Target, the antitoxin SocA-like Panacea domain-containing protein from *Mesorhizobium* (possibly one domain of it): MTDANDEEVRTKNVAHYIISHSRPDKLGATKLNKVMWDADVAHYRHYGSTITGQESYIRMPQGPVPNRLKVALATLEQDGKIVLRPVETPVGVRHEFIAIEPMSPAEFPVEALEILHSAIDAICSLSAAEASAATHDALWDNIHNGQQMPIRAAAIIPGDLQPDDIDWALEAIRTAPE
Starting design, a minibinder of 68 residues: MKNLSKKELIAIGLIAIRALKRHDEKFPLSEEEIQELIEYLRIMIVGALNVSEADVTFALEEAQKIEQ

Backbone model:
């Protein structure tokens, strides 16, 4: 299978599904990226693969962006599946995504749907500023714009320590055979 | 940032190496993928804790020995 073509189709389908199952006023470009990132990281953590087939996203100033998402959205619009609707705000124009032909859940396994809906619910409740800030973790902070953000690094490498993790680890090094 | 002892830094590395190892047991990684992840781990520890790259490299090497 050609990974780039398959990733583009899967990325398009995931974006189409998220748009179809979100309120237009609660989903913008930043949140779409965040939902996709969170869903792929969660799916990888649990099942060892991503929903989109992406192995990495691109580090951008407002957070990680799926490869080829711009192309995928353009294709969805060209095919009449979605429309980008401009909305004027006091600080400028933002775009809402409107599903003209909503995507069926039948395109996805149940476990992927559970993860997608969980991510949609969590992210769409946030402001755009809150959603953007939530993407600026240690991985994002320590690489440069335009670099790849590996899903594996985000899924496996812990962001926070729990109180007992430190004590456990200190006991392990005290009793280690070396 | 706090001044971390060598033991504390090794402990942080050990937690991270164990998370990686648990994942590898469920979804096997190639040796190249494991080394790539260890490099990202080193970068993130250096940035998050503001400790020297050499100290983190040493600590991760010691943590890997303990896990083996």
């Amino acid at each position: 299978m050609t990974d780039a073509n398959d990733e583009e189709v899967r990325t398009k389908n995931v974006a189409h599904y998220i748009i179809s199952h979100s309120r237009p006023d609660k989903l913008g470009a930043t949140k779409l990226n965040k939902v996709m990132w969170d869903a792929d990281v969660a799916h990888y953590r649990h099942y060892g693969s991503t929903i989109t087939g992406q192995e990495s996203y691109i580090r951008m100033p407002q957070g990680p962006v799926p490869n080829r998402l711009k192309v995928a959205l353009a294709t969805l619009e060209q095919d009449g599946k979605i429309v980008l609707r401009p909305v004027e705000t006091p600080v400028g124009v933002r775009h809402e995504f409107i599903a003209i032909e909503p995507m069926s859940p039948a395109e996805f396994p149940v476990e992927a749907l559970e993860i997608l809906h969980s991510a949609i619910d969590a992210i769409c409740s946030l402001s755009a500023a809150e959603a953007s800030a939530a993407t600026h973790d240690a991985l994002w902070d320590n690489i440069h714009n335009g670099q790849q953000m590996p899903i594996r690094a985000a899924a496996i490498i812990p962001g926070d320590l729990q109180p007992d993790d430190i004590d456990w680890a200190l006991e392990a090094i005290r009793t280690a055979p070396e | 940032m706090k001044n971390l002892s060598k033991k504390e830094l090794i402990a942080i590395g050990l937690i991270a190496i164990r998370a990686l190892k648990r994942h590898d047991e469920k979804f096997p990684l190639s040796e190249e993928e494991i080394q790539e992840l260890i490099e990202y781990l080193r970068i993130m520890i250096v940035g998050a804790l503001n400790v020297s790259e050499a100290d983190v490299t040493f600590a991760l090497e010691e943590a890997q020995k303990i896990e083996q």

The site lay mostly on target helices, around Tyr44 to Tyr47, Ala138 to Asn142, Arg152 to Ile156 and Ile166 to Ile173, with loop residues such as Gly48, Ile157, Pro158 and Leu161 between them. It was largely greasy, with aromatic rings at Tyr44, Tyr47 and Trp168 and a positive charge at Arg152.

The binder met it mainly with two helices. On helix 1, Lys7 and Leu14 lay against the target's Ile173, Leu14 and Arg18 against Trp168, and Ile15 against Leu161, Asp165, Ile166 and Ala169. His23 hydrogen-bonded to Tyr44 and also touched Ile156. In the loop that followed, Phe27 covered His46, Tyr47 and Gly48. On helix 2, Glu33 formed a salt bridge with Arg152, Leu37 sat on Arg152 and Ala153, and Tyr40 on Leu139, Pro150 and Ala153. Leu41 met Ile157, Ile43 met Asn142, and Met44 reached Ala138, Leu139 and Ile157. From helix 3, only Ile66 took part, against Ala176.

The structures were modelled, and the binding effects reported here, plausible as they may be, are predictions and not measurements.

Round 1 joined two replacements, Arg18Phe/Phe27Leu, and ranked lower than the starting design, which stayed the running best. Arg18 had rested on the target's Trp168 and Phe27 on His46, Tyr47 and Gly48. The model gave no placement of the new side chains firm enough to read. Leucine lacks the aromatic ring of phenylalanine, which may have mattered, but the pair could not be separated here.

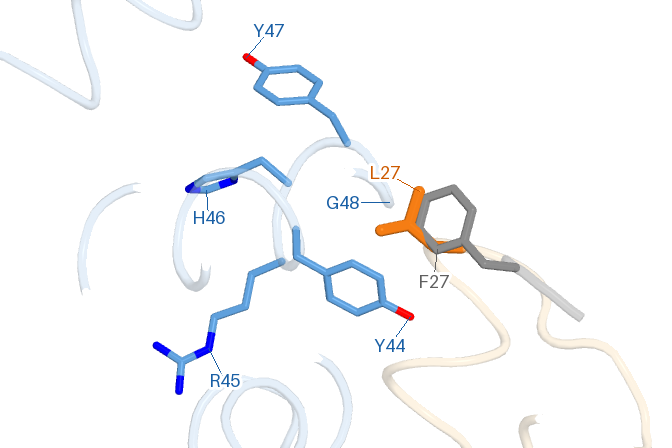
Close-up of Phe27Leu, with the old side chain in gray, the new one in orange and the target's residues, among them His46, Tyr47 and Gly48, in blue. These views use one predicted model apiece and draw its polar contacts as dashes; a bond that most other predictions lack is treated as absent in the text.

Round 2 made one replacement, Phe27Glu. It ranked far lower, and the starting design was kept. The old ring had covered the target's His46, Tyr47 and Gly48; the contacts of the new side chain could not be read with confidence. A likely reason is that a charged carboxylate is a poor substitute for a greasy ring.

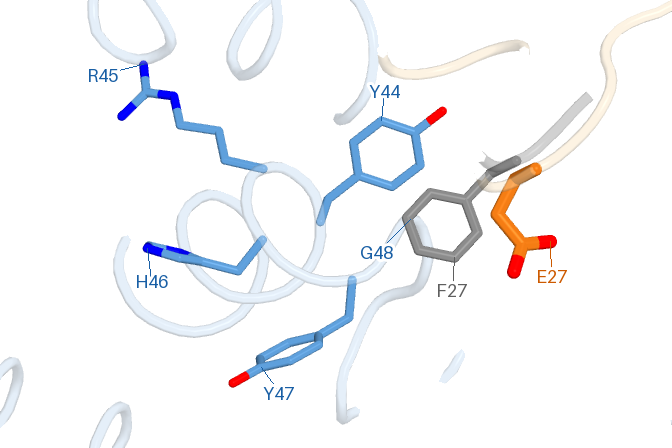
Close-up of Phe27Glu beside the target's Tyr44, Arg45, His46, Tyr47 and Gly48.

In round 3 the replacement was Leu20His, on helix 1. Its predicted effect was negative, and the running best did not change. Leu20 had made only marginal contact with the target's Ile156, and no dependable pose showed what His20 did instead. Histidine is more polar than leucine, which perhaps suited the neighborhood of an isoleucine less well.

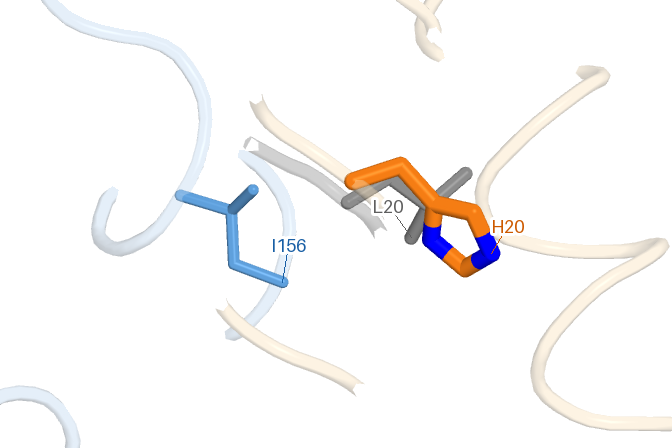
Close-up of Leu20His with the target's Ile156.

Round 4 tested Phe27Leu by itself, and it ranked lower than the running best, still the starting design. This time Arg18 was untouched, so the loss belonged to position 27. Leucine is greasy too, which suggests that grease alone did not replace the aromatic ring over the target's His46, Tyr47 and Gly48. The modelled pose was too uncertain to show more.

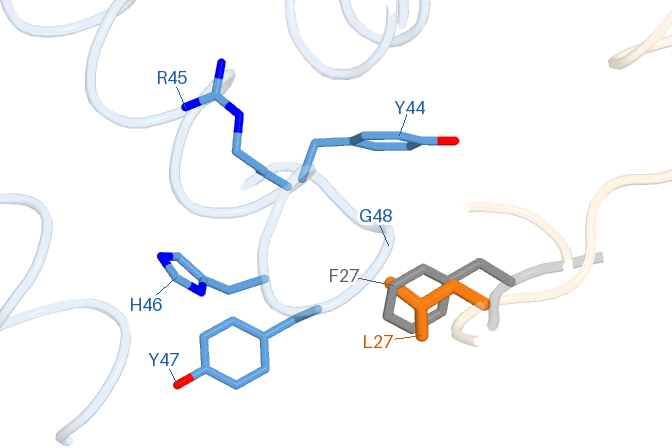
Close-up of Phe27Leu, made alone, near the target's His46, Tyr47 and Gly48.

Round 5 brought Arg18Trp, which ranked level with the running best and was not carried forward. Arg18 had lain on the target's Trp168, whereas Trp18 held no lasting contact. The whole pose moved, and Lys7 and Ile66 lost their places on Ile173 and Ala176. Why these losses cost nothing overall, the contacts do not say.

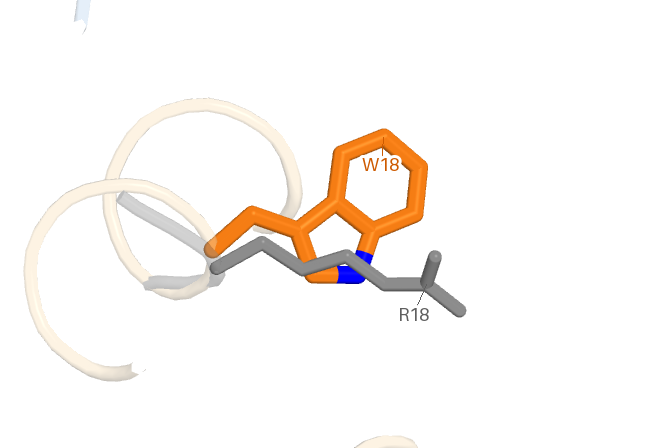
Close-up of Arg18Trp, the old binder laid onto the new pose, with no target residue near enough to be drawn.

Round 6 combined Phe27Ile/Tyr40Phe. The pair ranked lower, leaving the starting design in place. Phe27 had covered the target's His46, Tyr47 and Gly48, and Tyr40 had sat on Leu139, Pro150 and Ala153; neither new side chain was placed reliably. Isoleucine, like leucine, has no ring, which may account for some of the loss. The share due to Tyr40Phe, which removes only a hydroxyl, stayed unknown.

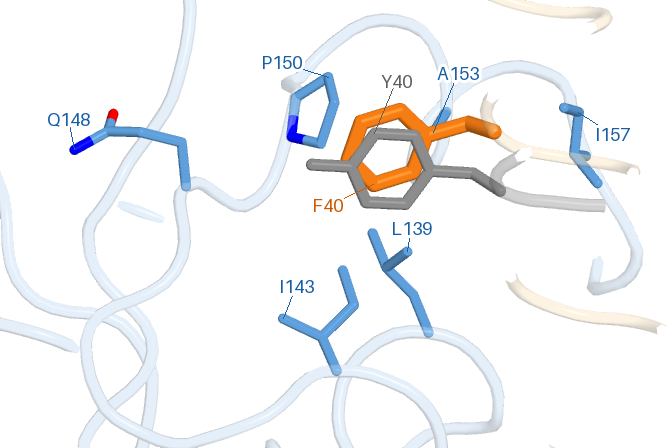
Close-up of Tyr40Phe among target residues including Leu139, Pro150 and Ala153.

Round 7 returned to position 18 with Arg18Ser, and the ranking was unchanged, so the replacement was not kept. The short serine gave up the target's Trp168 and came only faintly near Asp165, while Ile66 let go of Ala176. Arginine's reach to Trp168 therefore seemed to add little to the predicted binding.

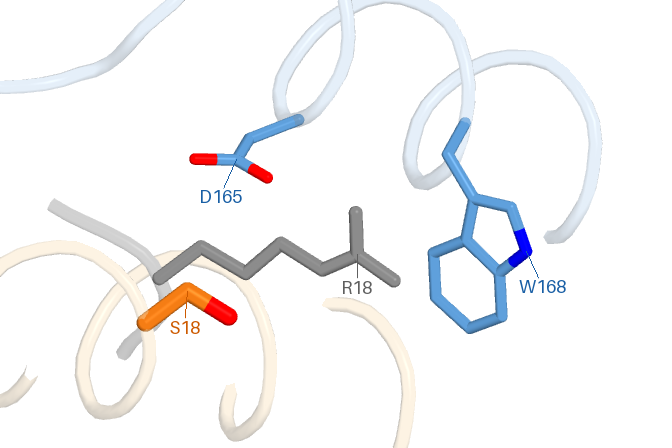
Close-up of Arg18Ser with the target's Asp165 and Trp168.

Round 8 paired Ile12Leu/His23Val, and the predicted effect was negative; the running best stood. Ile12 had no stable contact with the target, but His23 had hydrogen-bonded to Tyr44 and touched Ile156. Valine cannot make such a side-chain hydrogen bond, a possible reason for the drop, though the two replacements came together and the new contacts were unclear.

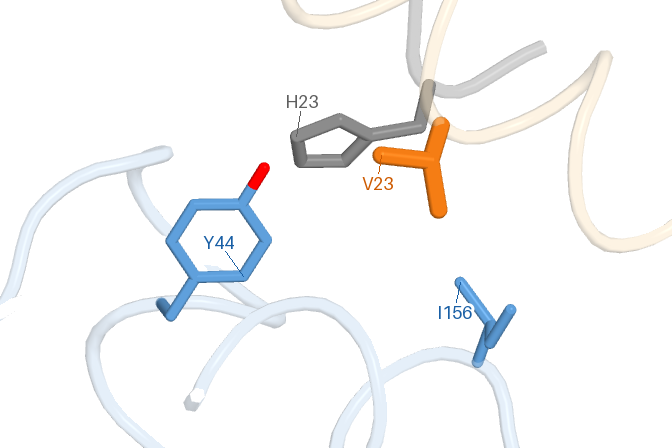
Close-up of His23Val with the target's Tyr44 and Ile156.

Round 9 put the opposite charge into the loop with Phe27Lys. This ranked far lower, and the starting design remained the running best. Phe27's contacts with the target's His46, Tyr47 and Gly48 had no readable successor. Since glutamate had also ranked far lower, charge of either sign appeared unsuited to this spot.

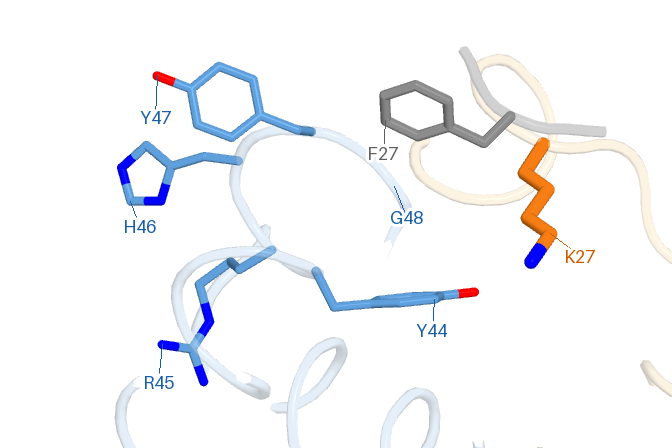
Close-up of Phe27Lys beside the target's Tyr44, Arg45, His46, Tyr47 and Gly48.

Round 10 moved to the end of helix 2 with Leu49Asn. It ranked higher and became the running best. Neither Leu49 nor Asn49 showed a steady contact with the target in this comparison; the one gain was Ala19, which now rested on Pro158. The contacts hardly explain the improvement, though a polar side chain may simply have suited a position that was not buried against the target.

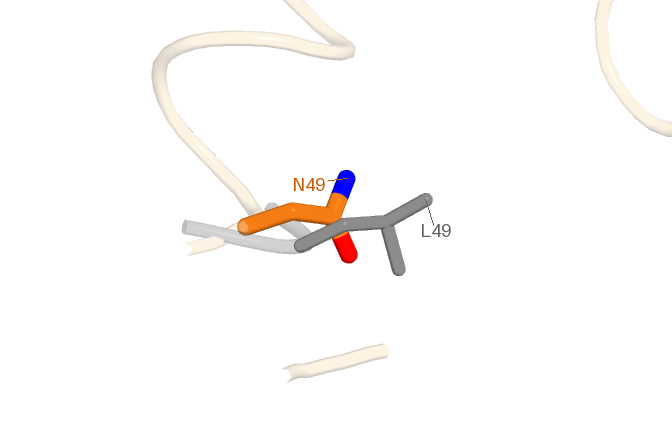
Close-up of Leu49Asn, where no target residue is near enough to be drawn.

Round 11 took the design carrying Asn49 and made Ala19Ser. The two ranked about equally, and Ala19 was retained. Alanine had rested on the target's Pro158; the serine side chain instead hydrogen-bonded to the backbone of Ile156. One modest contact seemed to have been exchanged for another.

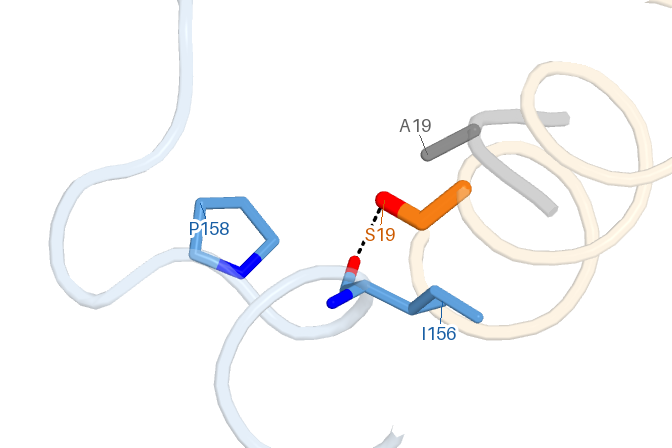
Close-up of Ala19Ser with the target's Ile156 and Pro158.

Round 12 made two replacements on helix 1, Arg18Lys/Lys21Arg, with no real change in rank, and neither was carried forward. Lys18 rested on the target's Trp168 just as Arg18 had, and position 21 had no steady contact before or after. Both swaps preserved the positive charge, which fits the flat result.

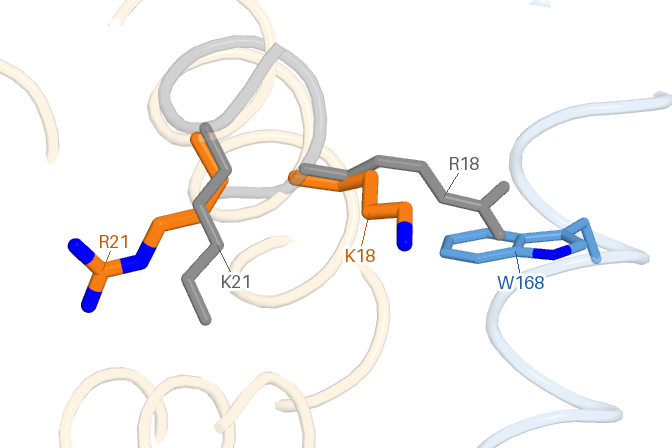
Close-up of Arg18Lys and Lys21Arg with the target's Trp168.

Round 13 replaced a greasy residue on helix 2, Leu41Thr. The outcome was a higher rank, and Thr41 joined Asn49 in the running best. Leu41 had sat on the target's Ile157, which Thr41 only grazed. Elsewhere Glu8 and Ala11 gained Leu170 and Glu36 gained Pro150, while Leu14 lost Trp168 and Ala169. Perhaps the smaller side chain let the rest of the interface settle differently.

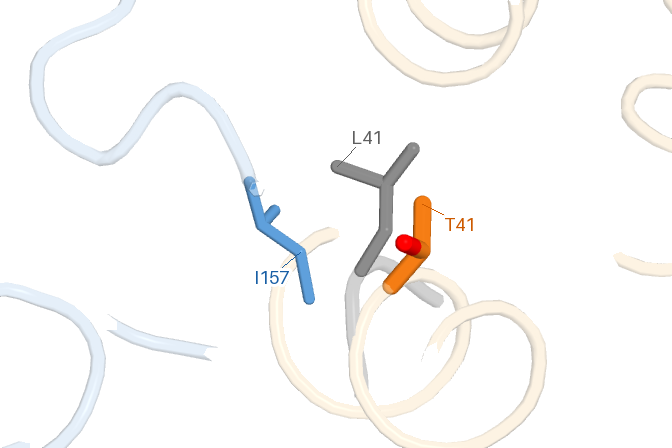
Close-up of Leu41Thr with the target's Ile157.

Round 14 tried Ile15Thr on helix 1. It too ranked higher and was carried forward. Ile15 had touched the target's Pro158, Leu161, Asp165 and Ala169; Thr15 kept Pro158 and took up Trp168. Around it, Leu4 gained Pro163, Ala11 gained Ile166 and Ile12 gained Gln162, though Glu8 lost Leu170. The smaller threonine may have made room for these neighboring contacts.

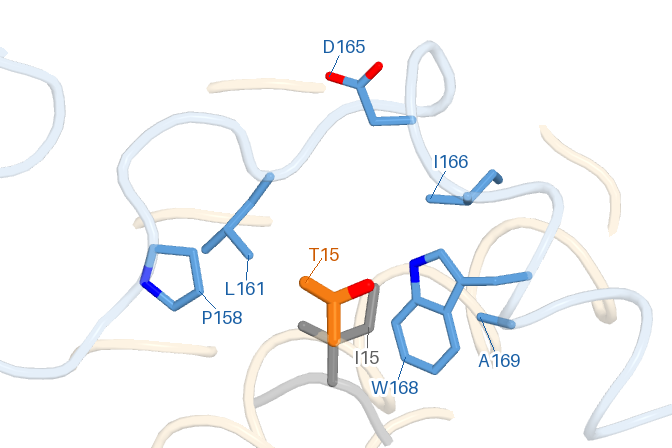
Close-up of Ile15Thr among target residues including Pro158, Leu161, Asp165 and Trp168.

Round 15 was His23Asp alone, and it ranked far lower, so the running best kept His23. By then His23 lay against the target's Tyr44 and Ile156. Asp23 had no trustworthy pose, and the contacts gave no cause for so large a fall.

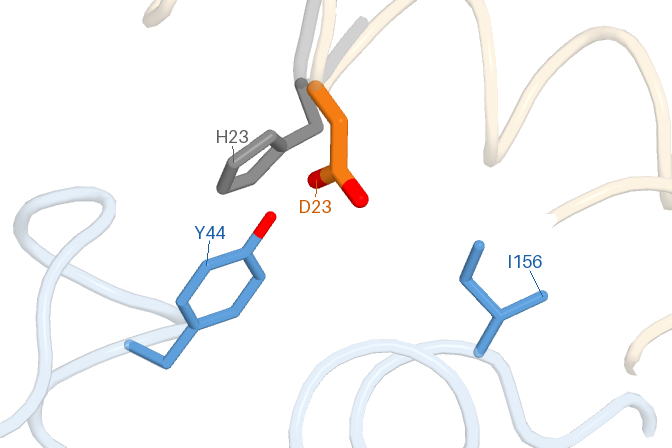
Close-up of His23Asp with the target's Tyr44 and Ile156.

Round 16 joined Glu36Trp/Asn49Phe on helix 2. Its predicted effect was strongly negative, and the running best was unchanged. Trp36 still covered the target's Pro150 and Arg152 but lost Glu36's salt bridge to Arg152. Phe49 lay on Leu161, where the Asn49 side chain had hydrogen-bonded to the backbone. Thr41 gained Ile157, yet Leu4, Ala11 and Ile12 lost Pro163, Ile166 and Gln162. Two bulky rings in place of polar side chains may have upset the fit; which did more harm was not resolved.

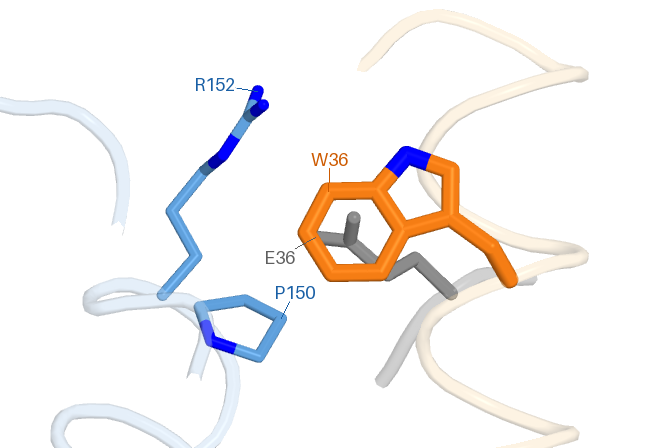
Close-up of Glu36Trp with the target's Pro150 and Arg152.

Round 17 set His23Asp beside a second replacement, as Gly13Ala/His23Asp. The pair ranked about level with the running best, which was retained. Asp23 now hydrogen-bonded to the target's Tyr44 and touched Ile156, while Glu36 lost its salt bridge to Arg152. Position 13 had no steady contact in either form. Aspartate was thus tolerated alongside Ala13, though the contacts do not show how Ala13 would have helped.

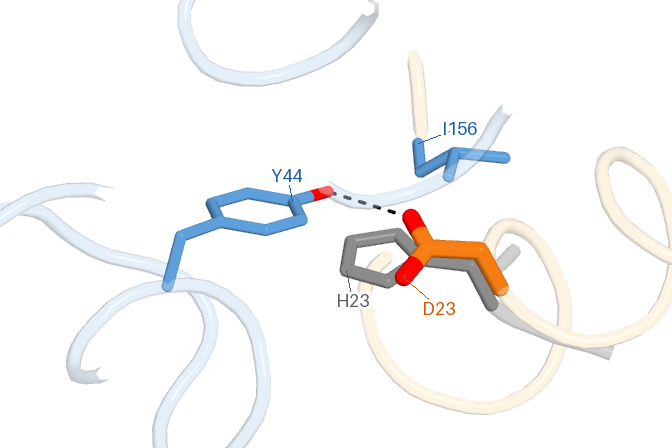
Close-up of His23Asp, made together with Gly13Ala, with the target's Tyr44 and Ile156.

Round 18 combined Arg22Lys/Val56Ala, on helices 1 and 3. The pair ranked higher and became the running best. None of the old or new side chains had a steady contact with the target; the only gain was Thr15 on Leu161. That leaves the improvement largely unexplained, and its credit undivided.

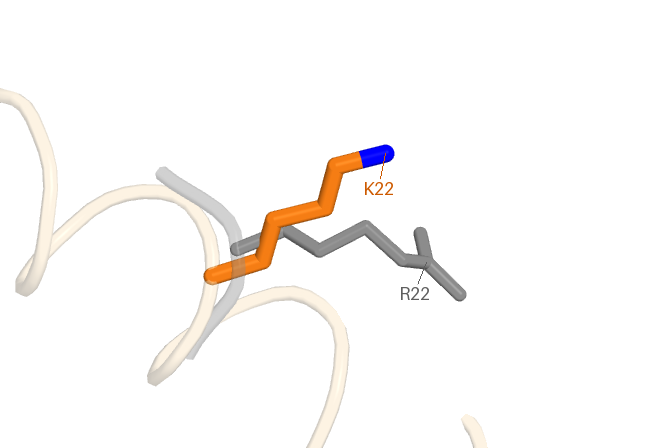
Close-up of Arg22Lys, where no target residue is near enough to be drawn.

The best design overall carried Ile15Thr, Arg22Lys, Leu41Thr, Leu49Asn and Val56Ala, and ranked far higher than the start: MKNLSKKELIAIGLTAIRALKKHDEKFPLSEEEIQELIEYTRIMIVGANNVSEADATFALEEAQKIEQ

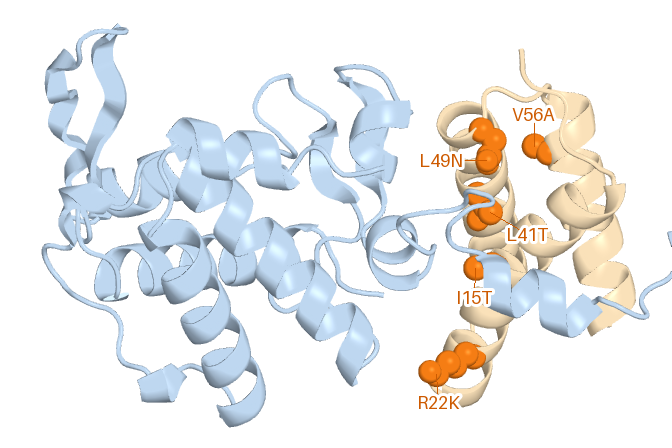
The whole final complex, target in pale blue and binder in pale orange, with the side chains that differ from the start as orange spheres.

What did this target want from a binder? The clearest answer was at position 27, where the predictions favored an aromatic ring, phenylalanine, over the target's His46, Tyr47 and Gly48. Leucine alone ranked lower, and either charge far lower. On helix 1, they favored threonine over isoleucine at 15, near Pro158, Leu161 and Trp168, and leucine over histidine at 20. Position 19 accepted alanine or serine, and position 18 accepted arginine, tryptophan or serine, and lysine when paired with Lys21Arg.

On helix 2, threonine was favored over leucine at 41 and asparagine over leucine at 49, so more grease was not always better. Leu37, Tyr40 and Met44 supplied greasy contacts in the final model, around Leu139, Ala153 and Ile157, and Glu33 and Glu36 faced Arg152 with the opposite charge. These roles rest mostly on contacts, since Leu37, Met44 and Glu33 were never replaced, and Tyr40 and Glu36 only in pairs. The Glu36 salt bridge was also lost once without a change in rank.

The predictions advised against charge at 27, and against tryptophan at 36 together with phenylalanine at 49. At 23, histidine was the safer choice: aspartate alone ranked far lower, yet held level beside Ala13. Lys22 and Ala56 were favored only as a pair.